Substitutions in a minibinder against GreA

The target is transcription elongation factor GreA from Paenibacillus, possibly just one domain of it.

Target sequence: MSHSPLDSARMQLIHQLVYFDEERFHILDNYFANERTKKIGEQFVEDYTRTLESIIANFEEESLHSVALIGSRVQTLDEGFEDSYTIVFPHQADPDRNQISFLAPFGFQLLLASQDESRTIETPIGSSNVQVRQVKYVNMGEPYDKPRL

Starting binder sequence: DSISEEEVLRMMRKVWRLDAYGEDYFRLWLFIVYADDEDEEEVERLRRERREFLRRRARERLEERRRR

Computed backbone of the complex, before any changes:
């Protein structure tokens, strides 16, 4: 709370490691229901947490903004149209502010993208090619609600 | 004066990207995208139903914008 923005970001990423350690099997069982998709979920958790560990261990502003994390804002280009989205935990989702859960399909598919990377986004109605124009961590990655008392 | 198909398709994309229906919707998306060949008929039905839902929501959002 009284930390610099960079210190607060690092602390959020550490909290995310704890979150995934505690919630791994809940996420896999509830969101990745069959054997094929469970492998996708397992690979995601492994890749994401390894990335978190690497960024936390060699913590620099460049590393923090190097890939899309939960708490990052991502600028996209798709068929000539630019938009911006913030990837957040489910309780922070807010369509009016373009805050999308990392467990919403679009948010999930943007995780770990780098600036200038193109990704094929799979939708129920087809695929689209989305270029990631910019990635910036904006301190929206706290997994736990703050006490309200 | 009528809403163009291009506008509808762009709004359908926006609606889908910002959808926050939770784990039930995430599981539906995974099923549609990663289904085996044995599920092809059901997947095609679900894709059509989802497209129709998104088109309806997109038209509603575009109509709401015009009233403003």
């Amino acid at each position: 709370m009284s930390h610099s923005p960079l210190d607060s970001a690092r602390m959020q990423l550490i909290h995310q490691l704890v979150y995934f350690d505690e919630e791994r099997f809940h996420i896999l069982d509830n969101y990745f229901a069959n054997e094929r998709t469970k492998k996708i979920g397992e690979q995601f958790v492994e890749d994401y947490t390894r990335t978190l560990e690497s960024i936390i261990a060699n913590f620099e502003e460049e590393s923090l903004h190097s890939v899309a994390l939960i708490g990052s804002r991502v600028q996209t280009l798709d068929e000539g149209f630019e938009d911006s989205y913030t990837i957040v935990f489910p309780h922070q989702a807010d369509p009016d502010r373009n805050q999308i859960s990392f467990l919403a399909p679009f948010g999930f598919q943007l995780l770990l993208a780098s600036q200038d990377e193109s990704r094929t986004i799979e939708t129920p109605i087809g695929s689209s090619n989305v270029q990631v124009r910019q990635v910036k961590y904006v301190n929206m990655g706290e997994p736990y609600d703050k006490p309200r008392l | 004066d009528s809403i163009s198909e291009e506008e509808v398709l762009r709004m359908m994309r926006k609606v889908w990207r910002l959808d926050a229906y939770g784990e039930d919707y995430f599981r539906l998306w995974l099923f549609i995208v990663y289904a085996d060949d044995e599920d092809e008929e059901e997947v095609e039905r679900l894709r059509r139903e989802r497209r129709e839902f998104l088109r309806r929501r997109a038209r509603e959002r575009l109509e709401e914008r015009r009233r403003r």

All structures and outcomes below come from a prediction model rather than from experiment, so real binding may differ.

1. The first trial was R47Y, in the binder's third helix. R47 hydrogen-bonded to the backbone of target T123 and P124 and lay against P124. The substitution was predicted to weaken binding greatly. Tyrosine still touched P124 but made neither hydrogen bond, and binder V33 lost contact with target E122. Arginine's long, flexible side chain carries several hydrogen-bond donors, which suits the exposed backbone of a loop, and a rigid ring probably could not reach the same atoms. The starting sequence remained the working design.

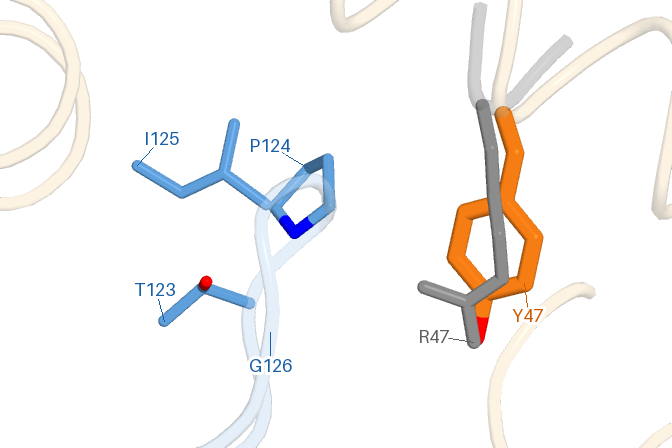
R47Y near target T123, P124, I125 and G126, with the old side chain in gray, the new one in orange and target residues in blue. Throughout, dashed lines are the polar contacts of just the one model drawn; the discussion ignores those that don't recur across predictions.

2. L54E changed a leucine farther along the third helix that rested against target I125. The variant ranked lower and was dropped. Glutamate found no lasting partner on the target, and binder R27 also slipped off the side chain of target N30. Leucine against isoleucine is a simple hydrophobic pairing, and a carboxylate that prefers water was probably a poor replacement.

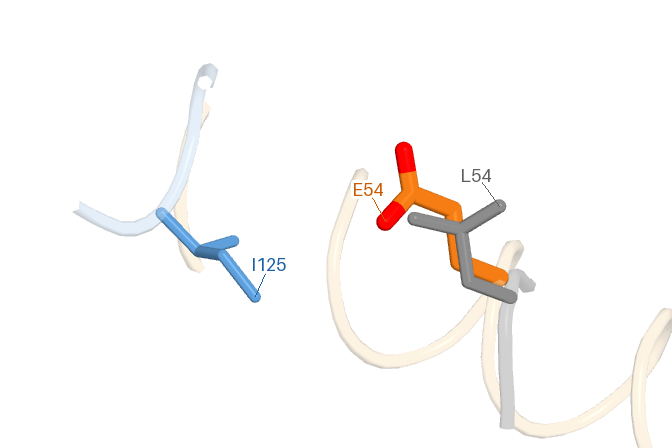
L54E beside target I125.

3. L18E was made in the first helix, where the leucine nestled against target Y85, P95 and N98. It came out far behind in the prediction and was not kept. Glutamate only grazed P95, and a new hydrogen bond between binder E23 and target Y31 did not make up the difference. The tyrosine and proline rings offer a largely nonpolar surface, so the likely cost was lost packing, along with a charge that had nothing to pair with.

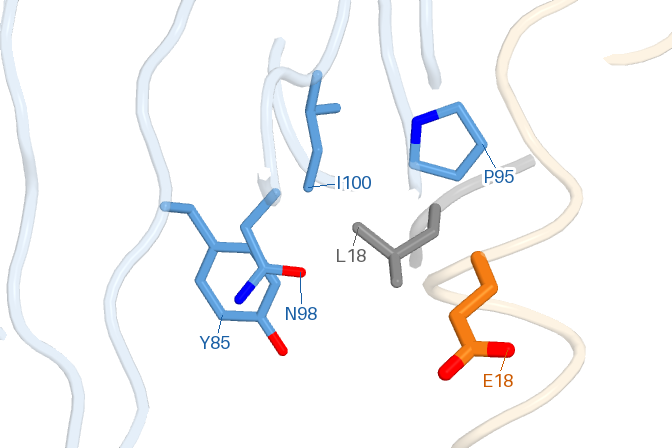
L18E with target Y85, P95, N98 and I100.

4. R27W replaced a second-helix arginine that hydrogen-bonded to the backbone of target N30 and lay along N30 and Y31. This variant underperformed in silico and was set aside. Tryptophan merely brushed target Y31 and A33, and the backbone hydrogen bond was gone. An aromatic side chain near a tyrosine does not guarantee stacking, and here the large ring apparently gave up a polar contact without finding a snug fit.

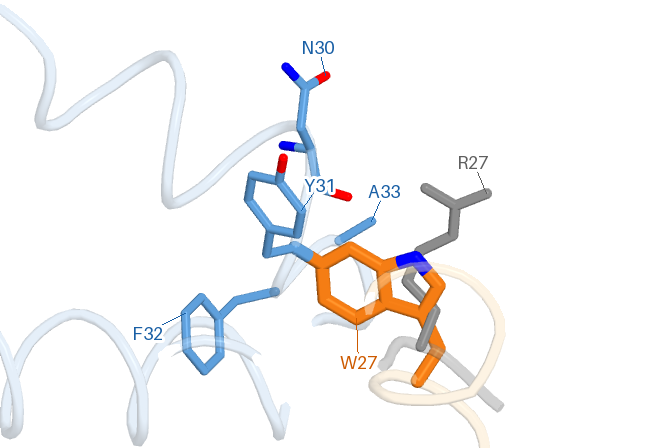
R27W with target N30, Y31, F32 and A33.

5. Y21Q lay in the loop between the binder's first two helices, where the tyrosine had no consistent contact with the target. The substitution was predicted to improve binding. Glutamine hydrogen-bonded to the backbone of target Q99 and S101 and fitted against I100 and A104. Its amide can both donate and accept hydrogen bonds, a good match for free backbone groups on a strand, and its slimmer shape probably let it reach where the ring did not. The Y21Q variant became the working design.

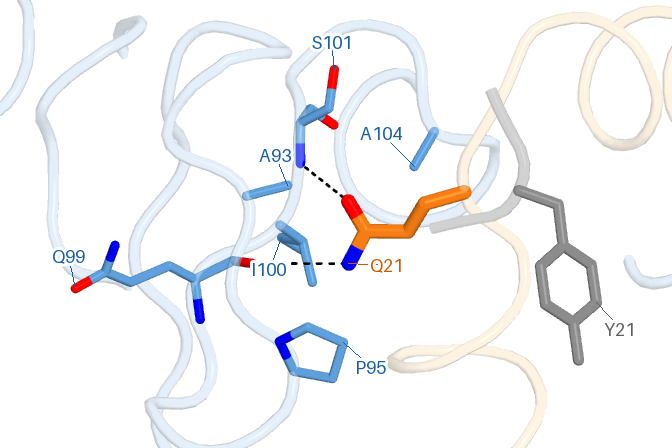
Y21Q with target A93, P95, Q99, I100, S101 and A104.

6. A20I enlarged the neighboring loop residue, an alanine in only faint contact with target A104 and P105. It ranked lower than the working design and was discarded. Isoleucine did no more than skim A104. Binder R17 gained a hydrogen bond to target Y85, but binder Q21 lost its bond to the Q99 backbone and its contact with I100. The branched side chain may have shifted the loop enough to unseat the glutamine.

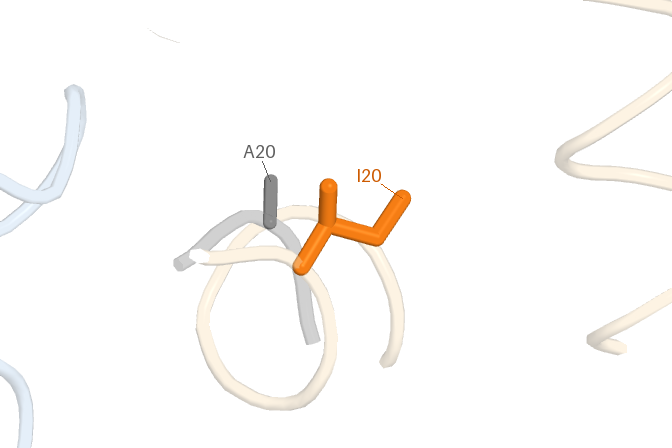
A20I, with no target residue near enough to be drawn.

7. E23D shortened a second-helix glutamate that leaned on target N30 and Y31. The prediction was essentially unchanged, so E23 stayed. Aspartate hydrogen-bonded to both N30 and Y31 while remaining against Y31, and binder R27 picked up a bond to the N30 side chain. Extra hydrogen bonds are not automatically a gain, since polar groups give up bonds to water in forming them, and that may explain the tie.

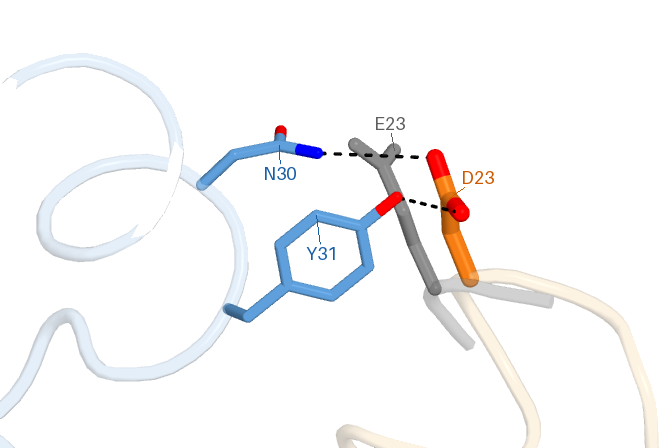
E23D with target N30 and Y31.

8. L18D returned to the first-helix leucine, which in the working design touched target Y85 and N98. The substitution was predicted to impair binding and was not carried forward. Aspartate hardly reached P95. Binder R17 also came away from Y85, and binder Q21 lost its hold on Q99 and I100. Both acidic replacements at position 18 thus gave up the leucine's packing, which suggests that this patch prefers a nonpolar side chain, though no other nonpolar one was tried.

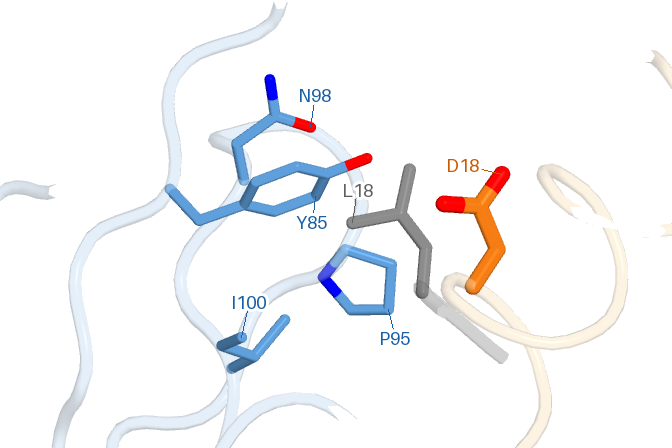
L18D with target Y85, P95, N98 and I100.

9. R17L altered a first-helix arginine that formed a salt bridge with target D78 and lay against Y85 and F106. The variant underperformed by a wide margin in silico, and R17 was retained. Leucine kept contact with both aromatic residues but could not pair with D78. Nearby contacts went too, between binder R13 and target E79, binder W16 and target I121, and binder L18 and target Y85. Arginine seems to do two jobs here, with its hydrocarbon stem against the rings and its charged tip at the acid, and leucine could do only the first.

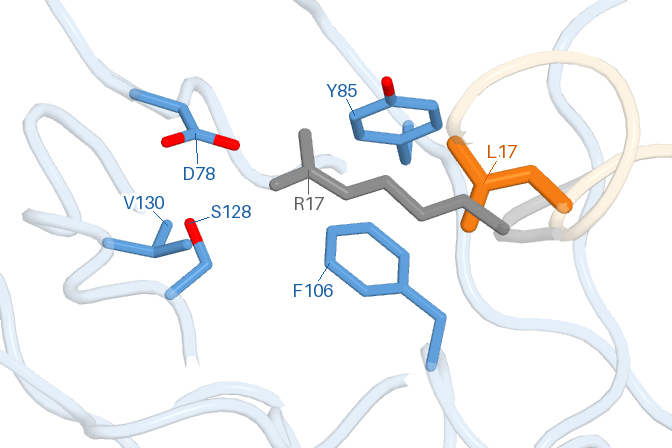
R17L with target D78, Y85, F106, S128 and V130.

10. F26Y added a hydroxyl to a second-helix phenylalanine surrounded by target Y31, F32, L103, A104, P105 and F108. It ranked much lower and was dropped. Tyrosine lost contact with F32 and A104, while binder Q21 lost its bonds to the Q99 and S101 backbone and its contact with I100. The third helix gained contacts with target P124, which did not compensate. This hydrophobic pocket probably had neither room nor a partner for the hydroxyl, so a small chemical change may have shifted how the binder sat.

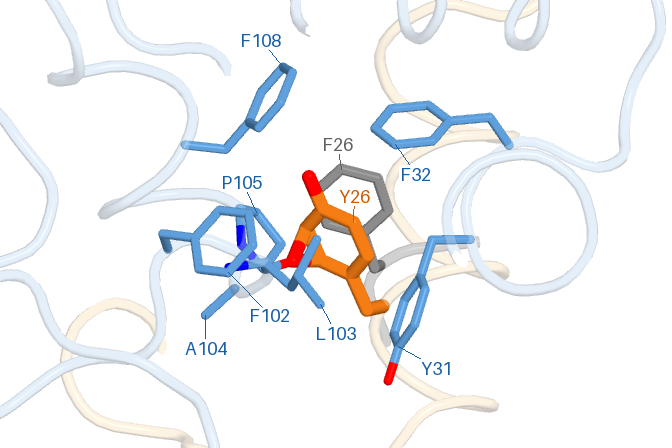
F26Y with target Y31, F32, F102, L103, A104, P105 and F108.

11. R10Y was made in the first helix, at an arginine that rested on target F81. It came out ahead in the prediction. Tyrosine kept the F81 contact, extended to target D78 and hydrogen-bonded to D83. Binder R17 gained a hydrogen bond to target Y85, although binder R13 lost its salt bridge with E79. The arginine had formed no salt bridge despite the acidic surroundings, so a ring to meet F81 and a hydroxyl to reach D83 probably made better use of the position. The working design now carried Y21Q/R10Y.

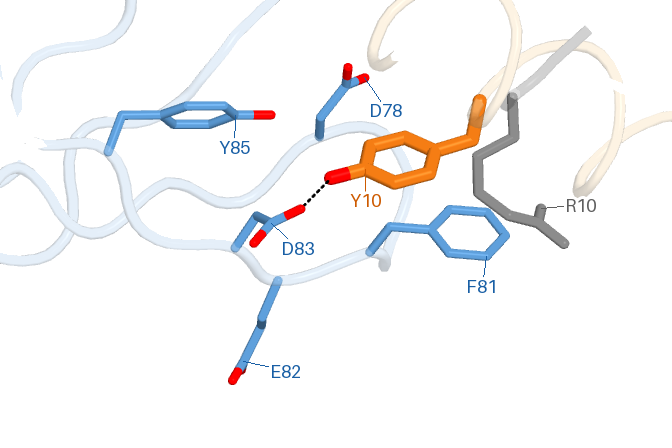
R10Y with target D78, F81, E82, D83 and Y85.

12. R51E reversed the charge of a third-helix residue that lay against target I125. The variant ranked about level with the working design and was not adopted. Glutamate touched I125 as arginine had, and nothing else in the contacts changed. This contact likely relies on the hydrocarbon stem that both residues have, with the charge mattering little.

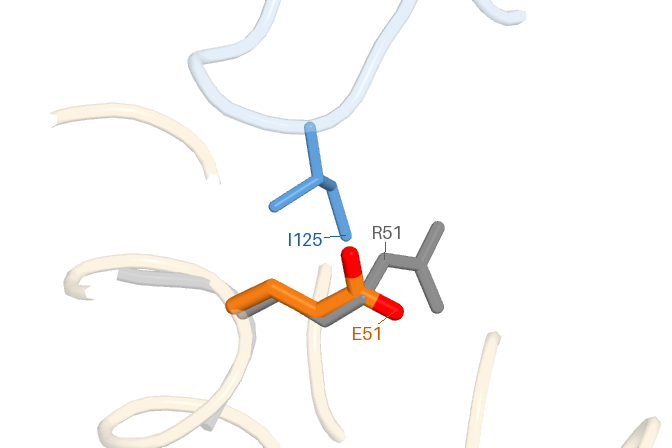
R51E beside target I125.

13. D39E lengthened a third-helix aspartate that had no regular partner on the target. Predicted binding stayed much the same, and D39 was kept. The longer side chain formed a salt bridge with target R36, and binder Y34 gained contact with target T37. Binder D36 already paired with that arginine, so another acid there may have had little to add.

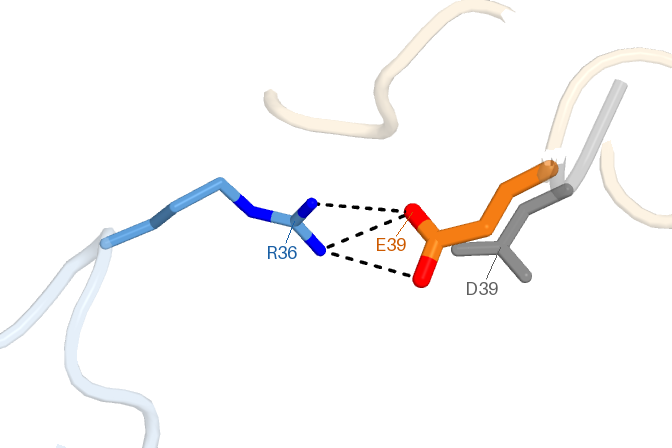
D39E beside target R36.

14. E23Q removed the charge from the second-helix glutamate lying against target N30 and Y31. It performed about equally in silico, leaving the working design as it was. Glutamine held the same contacts, while binder R27 moved off Y31. Together with E23D, this suggests that position 23 needs neither a negative charge nor an exact length, at least among similar polar residues.

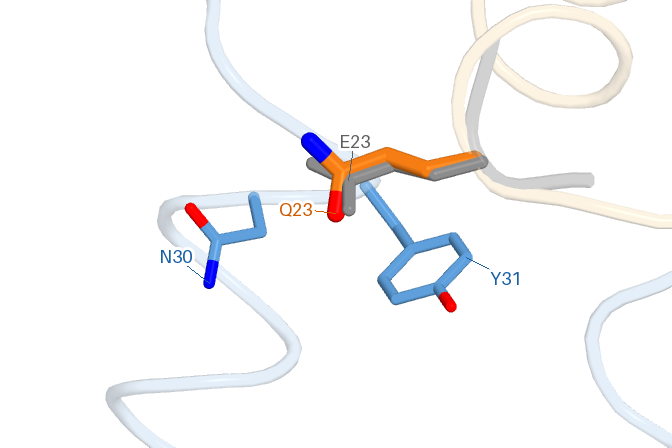
E23Q with target N30 and Y31.

15. E7M replaced a glutamate early in the first helix that touched target F81. The two versions came out roughly even in the prediction, so the substitution was not taken up. Methionine made only glancing contact with F81. Although it can sit well against an aromatic ring, it apparently did not settle there enough to benefit from being more hydrophobic.

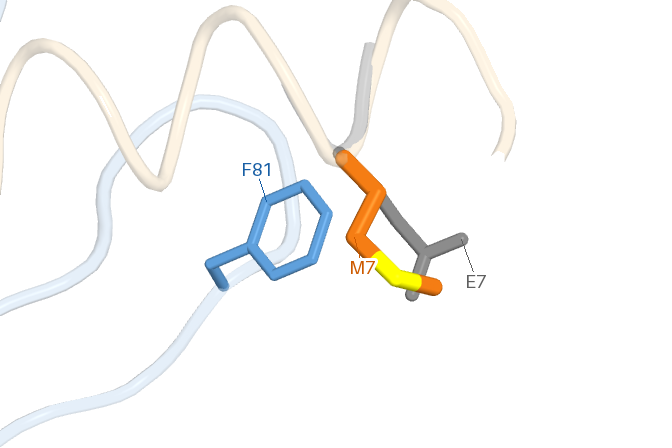
E7M beside target F81.

16. R13D reversed the charge of a first-helix arginine that formed a salt bridge with target D78. The substitution was predicted to weaken binding severely, and R13 stayed. Aspartate placed a negative charge close to D78, and contacts were lost between binder Y10 and target D78 and between binder M12 and target I125. An attraction had turned into a likely repulsion. The contrast with R51E suggests that a charge reversal matters most where the charge itself has a partner.

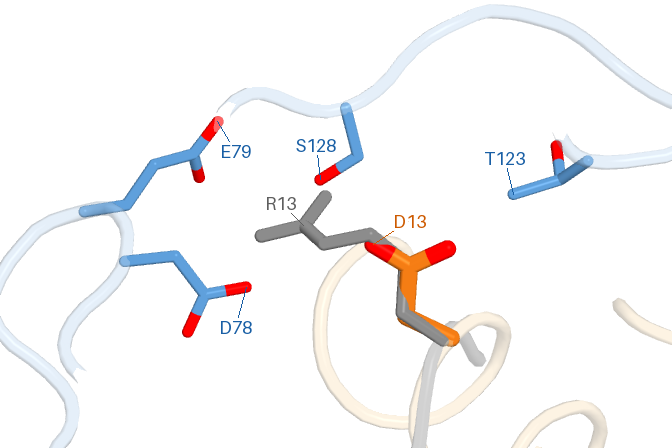
R13D with target D78, E79, T123 and S128.

The best design overall was Y21Q/R10Y, which ranked higher than the starting binder and had a confidently predicted interface.

Final binder sequence: DSISEEEVLYMMRKVWRLDAQGEDYFRLWLFIVYADDEDEEEVERLRRERREFLRRRARERLEERRRR

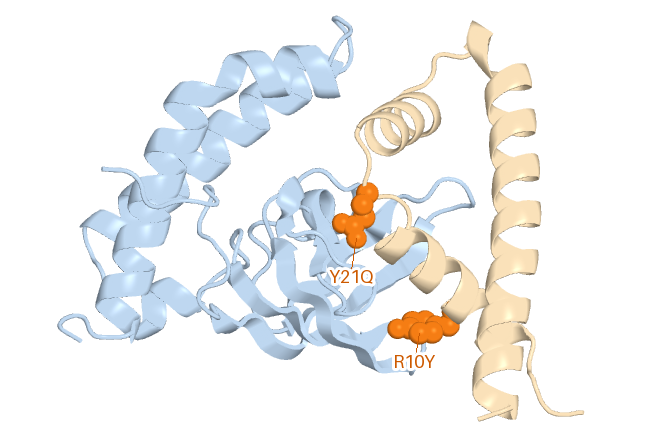
The whole final complex, with the target in pale blue, the binder in pale orange and the side chains that differ from the start as orange spheres.

For this target, the predictions favor a hydrophobic center with well-placed polar groups around it. In the binder, that means phenylalanine at 26 for the pocket around target F32, P105 and F108, leucine at 18 against target Y85, and leucine at 54 against target I125. Binder W16 and W29 also make broad contact around target P105, but neither was tested. Arginines at 13 and 17 suit target D78, and those at 27 and 47 suit the target backbone at N30 and at T123 and P124. Glutamine at 21 reaches the backbone of target Q99 and S101, and tyrosine at 10 spans target F81 and D83.

The predictions disfavor acids at binder positions 13, 18 and 54, leucine at 17, a hydroxyl on the ring at 26, a bulky branched residue at 20, and aromatic rings in place of the arginines at 27 and 47. Positions 7, 23, 39 and 51 tolerated the substitutions tried, but even the new hydrogen bonds at 23 and the salt bridge at 39 brought no predicted gain.